The nanobody studied here covered a mixed surface of the endoribonuclease YbeY from an Anaerolineae bacterium: part of a β-sheet, neighboring helices and a long loop, with hydrophobic side chains lying among acidic ones.

Target sequence: MPLEIDVQIDEVFEEQVALDGLRAAVEVTLLREGITSAGVSVMVGSDDLLHQLNLDYRGIDAPTDVLSFSAQEDAEDAAAQFVIAPEALEFLGDVVISFPYAARQASAAGHSTAREMHLLAIHGTLHLLGYDHATAEEEAVMWAKQDEILASLPAEE

Starting nanobody: QVQLQESGGGLVQAGGSLRLSCAASGYPIIPLHVGWYRQAPGKEREFVAAIRLVGHAYYADSVKGRFTISRDNAKNTVYLQMNSLKPEDTAVYYCAARGARRGSPVYWGQGTQVTVSS

In silico complex, binder last:
Amino acid sequence: MPLEIDVQIDEVFEEQVALDGLRAAVEVTLLREGITSAGVSVMVGSDDLLHQLNLDYRGIDAPTDVLSFSAQEDAEDAAAQFVIAPEALEFLGDVVISFPYAARQASAAGHSTAREMHLLAIHGTLHLLGYDHATAEEEAVMWAKQDEILASLPAEE
Amino acid sequence: QVQLQESGGGLVQAGGSLRLSCAASGYPIIPLHVGWYRQAPGKEREFVAAIRLVGHAYYADSVKGRFTISRDNAKNTVYLQMNSLKPEDTAVYYCAARGARRGSPVYWGQGTQVTVSS
């Protein structure tokens, strides 16, 4: 089974987000990391959605730009396996992005919202693959990967 | 903590359809995983279908192509559309949800009976 990247965009943002661009950002990230068979789901939603998820699952009562929910970490809980299906081993997880948060970050950074959305999708996908930025060394590795992937995406300026 | 209420079970003839609903409430408000399990008399509880937050779905081989799981996050409700029902689908169907953190308990509903007559 090749790459399956499913993108759902909250209908209030559908006209402002290019689905194919987000799919490509995730796909290129996976391919550059040597992964040719995997599933990832992406959701684009509101600040309220990301706020609630951040509180519920990270204990942080604040909105945020992107959250990742690894399916691989769920599978490691063998004593309480929730899903028993072969394809579950190929699904990496969910990436959830706040469009309003991304738009504000893009404006502050001086680039397009589309570019910010691509950066967040790449960032979230790298987290599903196990990259982190808790230390300076981890952060440097992750930034280098993000830069490489972003440079490889189509960019017409 | 998550509370789950199933509905939509009943008696149906083979080849018929039923739609089960699972309404989720409590904290956290948005369950990361929701699924359906079933238990027939004298058998172990078995996996039927599950759906993740963003809609990625899993199915047991015995129900693929006949059952469809979906979710409506605005209503905090997960649905199981069961088509082409067979007598072997007869069971108590349980909705289950798991918290996002590793080691979180699985929360179970009370179950709803589905009986498929020949």

All structures and outcomes were computed rather than measured, with changes in binding reflecting how a predictive model rated each variant's interface. Residues were numbered sequentially along each chain, not by an antibody scheme. Each step tested a swap in the binder against the incumbent, the best design so far.

## Step 1: H56N

His56 in CDR2 rested against target Phe91. Placed in the starting design, H56N seemed unfavorable to predicted binding. Asparagine still touched Phe91 and added a hydrogen bond to target Ser41, but its amide may have been a poor substitute for the ring.

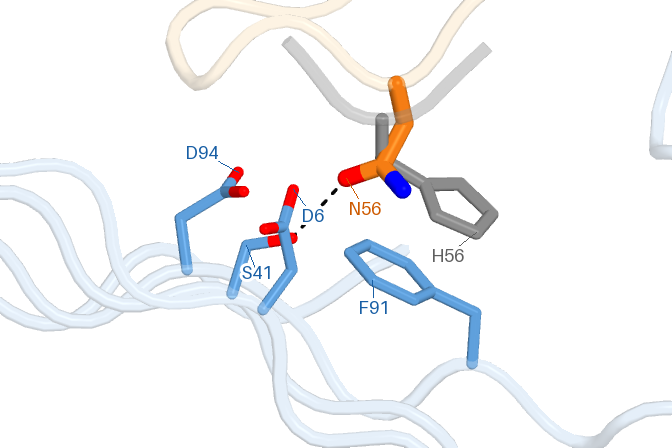
H56N beside target Ser41 and Phe91, with the old side chain gray, the new one orange and target residues blue. Each close-up shows one of several predicted models, with close polar atoms joined by dashes; the description keeps to bonds found in a majority of the models.

## Step 2: R52L

Arg52 in CDR2 formed salt bridges with target Asp74 and Asp94, hydrogen-bonded to the Phe69 backbone and lay against Ala71 and Phe91. The computed outcome of R52L was strongly negative for binding. No reliable pose emerged, plausibly because leucine offered the aspartates neither charge nor hydrogen bonds.

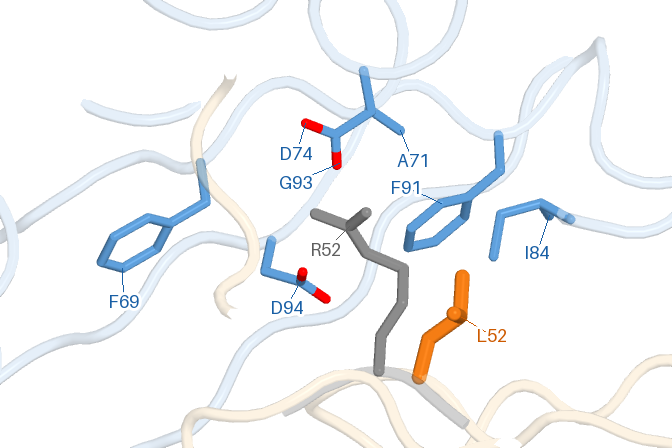
R52L with target Phe69, Asp74, Phe91 and Asp94.

## Step 3: L53T

The binder's Leu53, also in CDR2, nestled against target Leu53 and Phe69. The predicted effect of L53T on binding was a large reduction. The complex could not be modelled with confidence; short, polar threonine probably could not fill this hydrophobic patch.

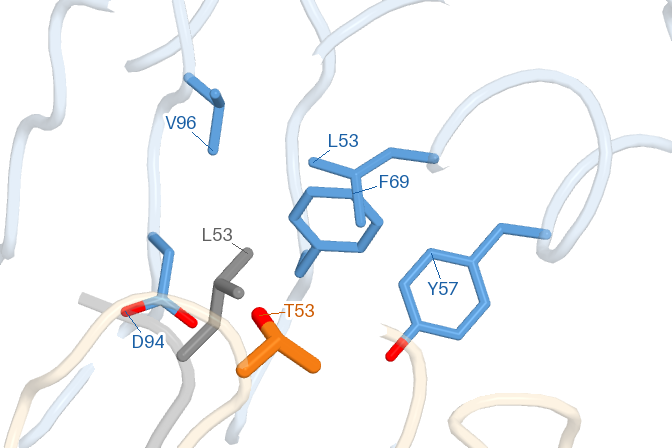
L53T with target Leu53 and Phe69.

## Step 4: V54L

Val54 in CDR2 sat on the target's sheet, touching Ser41, Val42, Met43 and Asp94, with a backbone hydrogen bond to Gln8. With V54L swapped in, the nanobody ended up a stronger predicted binder and became the incumbent. Leucine kept these contacts and reached target Val96, suggesting that valine had left space unfilled.

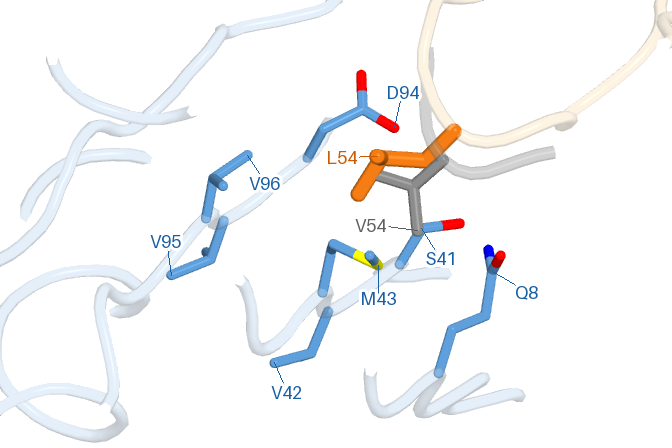
V54L with target Gln8, Ser41, Met43 and Val96.

## Step 5: H56M

The binder's His56 still leaned on target Phe91. Carrying H56M, the design was predicted to bind far more weakly than the incumbent. Methionine also touched Phe91, but contacts elsewhere lapsed, including binder Leu53 with target Asp94. A flexible chain may have seated CDR2 less well than a flat ring.

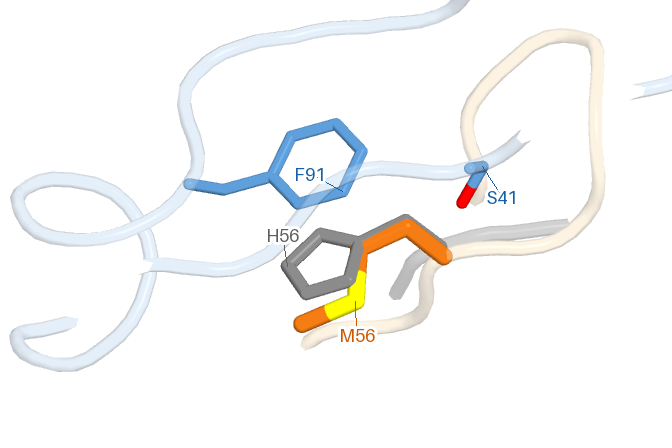
H56M with target Ser41 and Phe91.

## Step 6: L53M

Binder Leu53 now touched target Asp94 as well as Leu53 and Phe69. L53M seemed inconsequential for modelled binding and was not kept. Methionine lost Asp94 but retained the hydrophobic partners, which suggested that nonpolar bulk mattered more than exact shape.

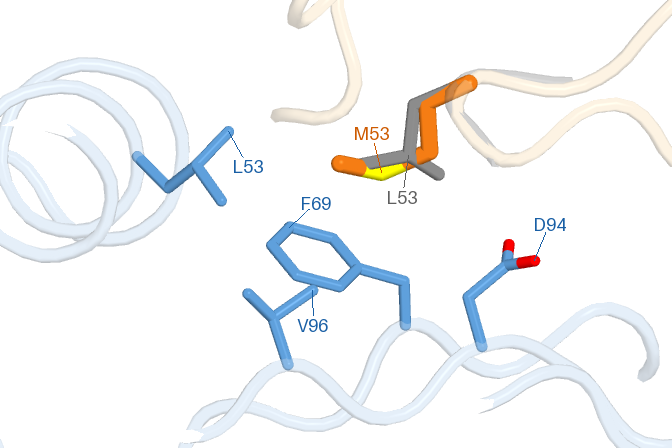
L53M with target Leu53, Phe69 and Asp94.

## Step 7: L54P

The binder's Leu54 covered the target's sheet and hydrogen-bonded through its backbone to Gln8. Computed against the incumbent, L54P was strongly negative for binding. No dependable pose was found. Proline lacks a backbone NH, constrains the loop and has little reach, any of which could have dislodged CDR2.

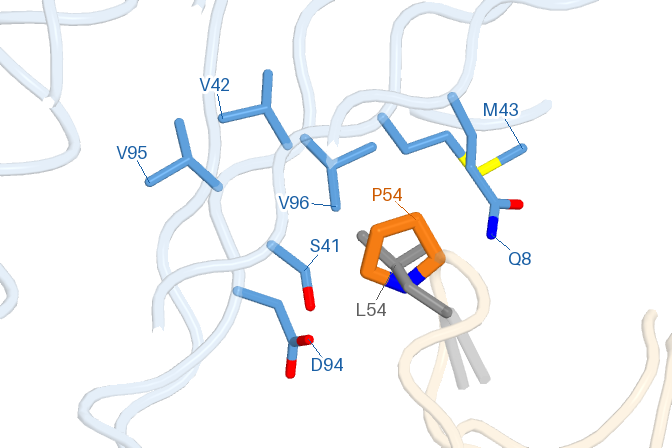
L54P with target Gln8, Met43 and Val96.

## Step 8: H33I

His33 in CDR1 only grazed target Asp74 and Phe82 in the incumbent. The predicted effect of H33I on binding was an improvement, and the swap was carried forward alongside V54L. Isoleucine settled against these residues, while the backbones of binder Ile30 and Leu32 regained hydrogen bonds to target Tyr57. A nonpolar side chain probably suited the Phe82 ring better.

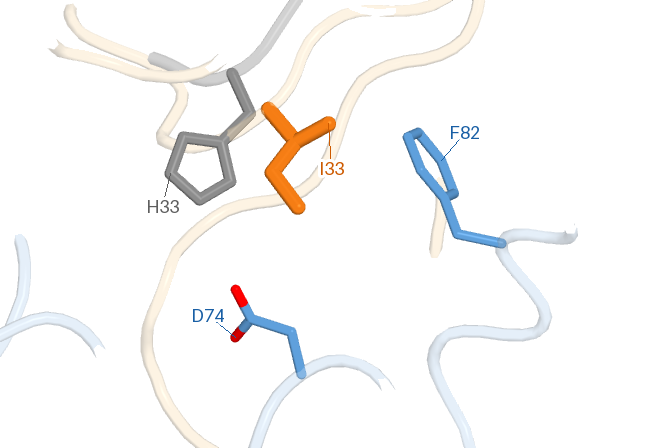
H33I with target Asp74 and Phe82.

## Step 9: A96M

Ala96 in CDR3 also touched target Phe82. With A96M swapped in, the design ended up a weaker predicted binder. Methionine still met Phe82, but the CDR1 hydrogen bonds to target Tyr57 disappeared, as though the extra bulk had shifted the binder.

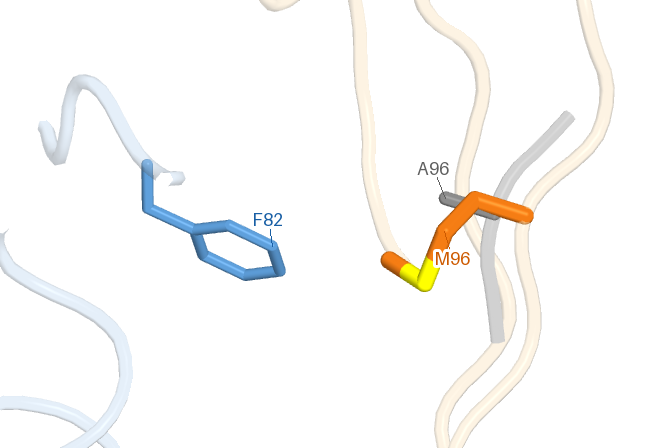
A96M with target Phe82.

## Step 10: R52F

Binder Arg52 still bridged target Asp74 and Asp94 and bonded to the Phe69 backbone. Carrying R52F, the design was expected to bind much more weakly than the incumbent. Phenylalanine preserved the packing against target Ala71 and Phe91 but none of the polar interactions, and binder Arg98 also lost its salt bridge to Asp74. As with leucine, hydrophobic bulk apparently could not replace charge.

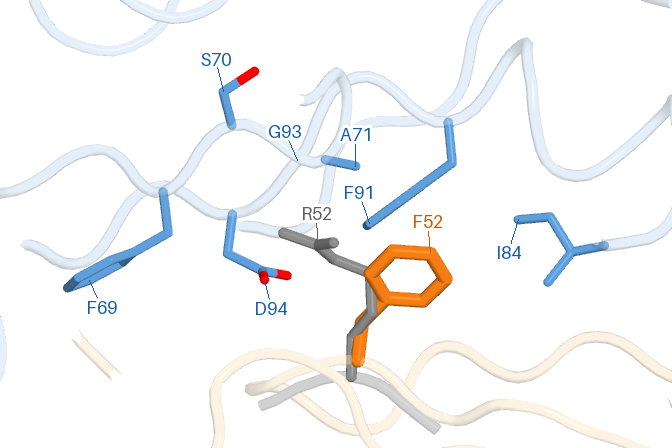
R52F with target Phe69, Ala71, Phe91 and Asp94.

## Step 11: H56M with Ile33 present

Binder His56 now hydrogen-bonded to target Glu87 besides touching Phe91. In this incumbent, H56M again seemed unfavorable to predicted binding, though less severely. Methionine kept only Phe91, consistent with a preference for histidine's combination of ring and polar atoms.

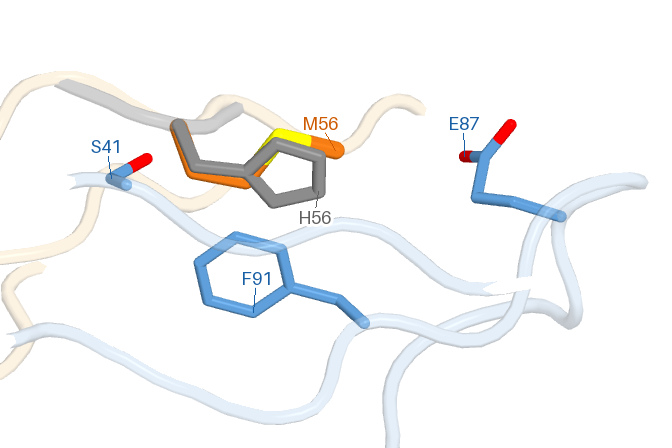
H56M with target Ser41, Glu87 and Phe91.

## Step 12: I29A

Ile29 in CDR1 made only glancing contact with Asp56 on a target helix. The computed outcome of I29A was positive for binding, and the swap joined the incumbent. Alanine touched target Gln52 and formed a backbone hydrogen bond to Asp56, while binder Tyr27 engaged Asp56 and Pro28 met target Tyr57. Removing bulk probably let the loop lie closer to the helix.

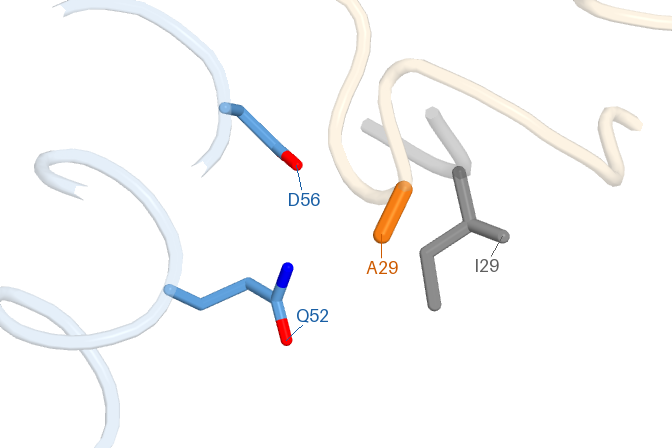
I29A with target Gln52 and Asp56.

## Step 13: P28S

Pro28 in CDR1 lay against target Asp56 and Tyr57. The predicted effect of P28S on binding was a steep reduction. Serine merely brushed target Gln52 and Asp56, and binder Tyr27 and Ala29 lost contacts with the helix. Proline's rigid ring had likely held the loop in shape.

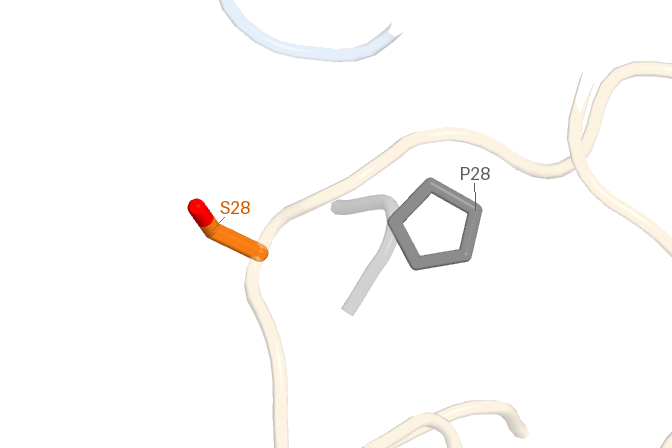
P28S, with the old binder laid onto the new pose and no target residue close enough to draw.

## Step 14: R102H

Arg102 in CDR3 touched target Asp77 without forming a salt bridge. With R102H swapped in, the design was predicted to bind much like the incumbent, which was retained. Histidine made the same contact, so a full positive charge appeared unnecessary here.

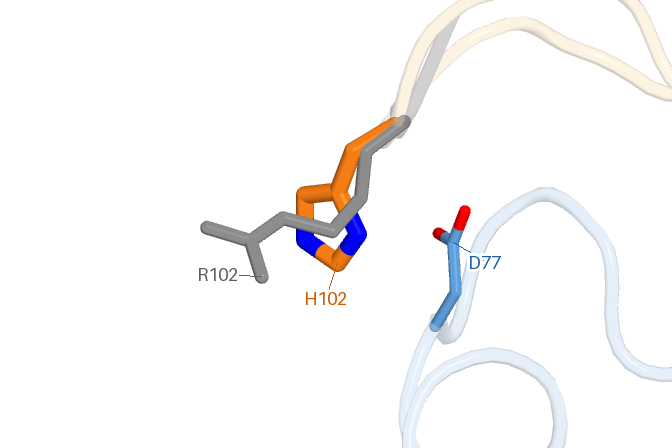
R102H with target Asp77.

## Step 15: S104I

Ser104 in CDR3 skimmed target Ala79 and Ala80. Carrying S104I, the design was predicted to bind more weakly than the incumbent. Isoleucine found no consistent partner, and binder Arg98 lost touch with target Ala80. These small changes did not clearly explain the result.

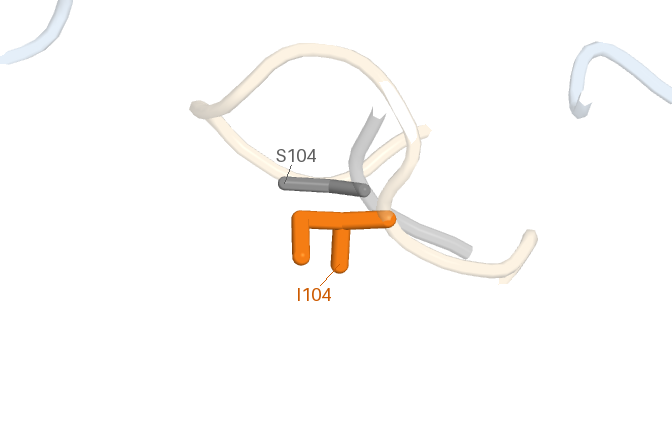
S104I, with no target residue close enough to draw.

## Step 16: A29E

Binder Ala29 touched target Gln52 and bonded through its backbone to Asp56. A29E seemed highly unfavorable to modelled binding. Glutamate hydrogen-bonded to Gln52, but the backbone bond vanished and neighboring CDR1 contacts loosened. It probably restored unwanted bulk while placing a negative charge beside Asp56.

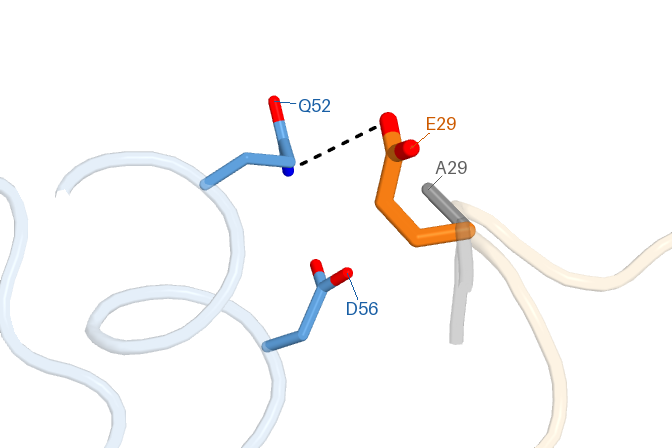
A29E with target Gln52 and Asp56.

## Step 17: L32K

Leu32 in CDR1 rested on target Tyr57 and Phe69, with a backbone hydrogen bond to Tyr57. The computed outcome of L32K was flat for binding, and leucine stayed. Lysine kept the Tyr57 interactions and traded Phe69 for a salt bridge with target Asp74, an exchange that apparently balanced out.

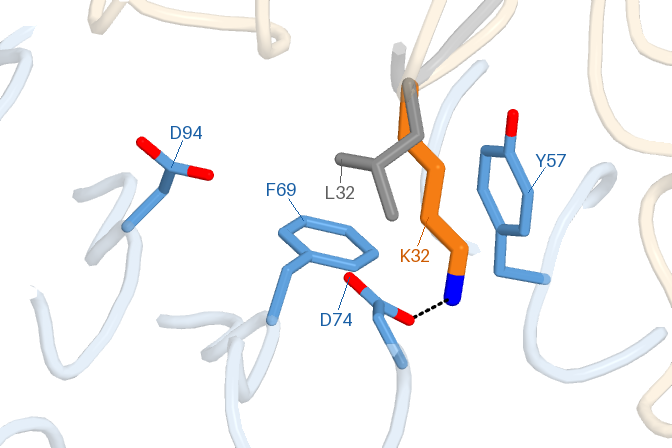
L32K with target Tyr57, Phe69 and Asp74.

## Step 18: A100Y

Ala100 in CDR3 touched target Tyr57. The predicted effect of A100Y on binding was a large reduction. Tyrosine still met Tyr57, but binder Ile30 lost its backbone hydrogen bond to target Asp56, and binder Val106 left target Ala80. The large ring may have crowded the interface.

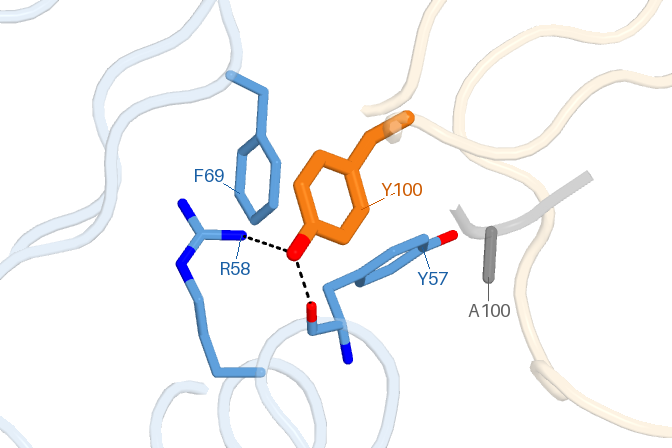
A100Y, with the old binder laid onto the new pose, beside target Tyr57, Arg58 and Phe69.

## The resulting design

The best design overall carried I29A/H33I/V54L. It was predicted to bind far better than the starting nanobody, with a confidently modelled interface.

Final nanobody: QVQLQESGGGLVQAGGSLRLSCAASGYPAIPLIVGWYRQAPGKEREFVAAIRLLGHAYYADSVKGRFTISRDNAKNTVYLQMNSLKPEDTAVYYCAARGARRGSPVYWGQGTQVTVSS

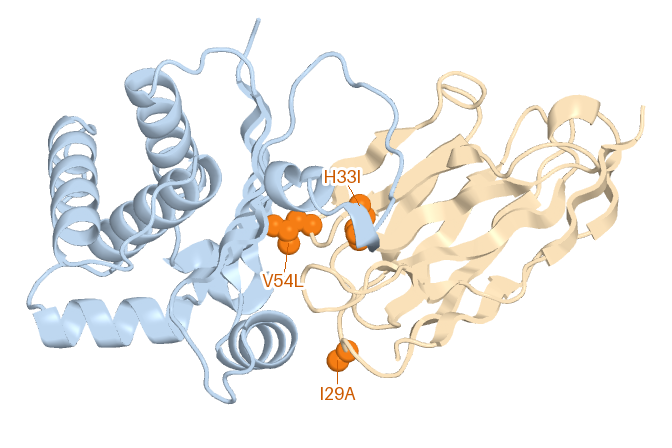
The final complex, with the target pale blue, the binder pale orange and the I29A/H33I/V54L side chains as orange spheres.

In CDR2, the predictions favored Arg52 to pair with target Asp74 and Asp94, leucine or methionine at 53 against target Leu53 and Phe69, Leu54 on the sheet, and His56 beside target Phe91. In CDR1, they favored a rigid Pro28 and a small Ala29, which appeared to bring the backbone against the target helix bearing Asp56 and Tyr57. Target Phe82 was best met by nonpolar Ile33 and small Ala96, with binder Tyr37, Arg98 and Val106 also surrounding it, although those were never varied. Binder position 32 tolerated lysine, and 102 histidine.

Among binder changes, the predictions argued against a hydrophobic residue at 52, a short polar one at 53, proline at 54, replacing His56 or Pro28, an acid at 29, and added bulk at 96, 100 or 104. Overall, they favored a close fit that preserved the CDR2 salt bridges and the backbone hydrogen bonds to the target.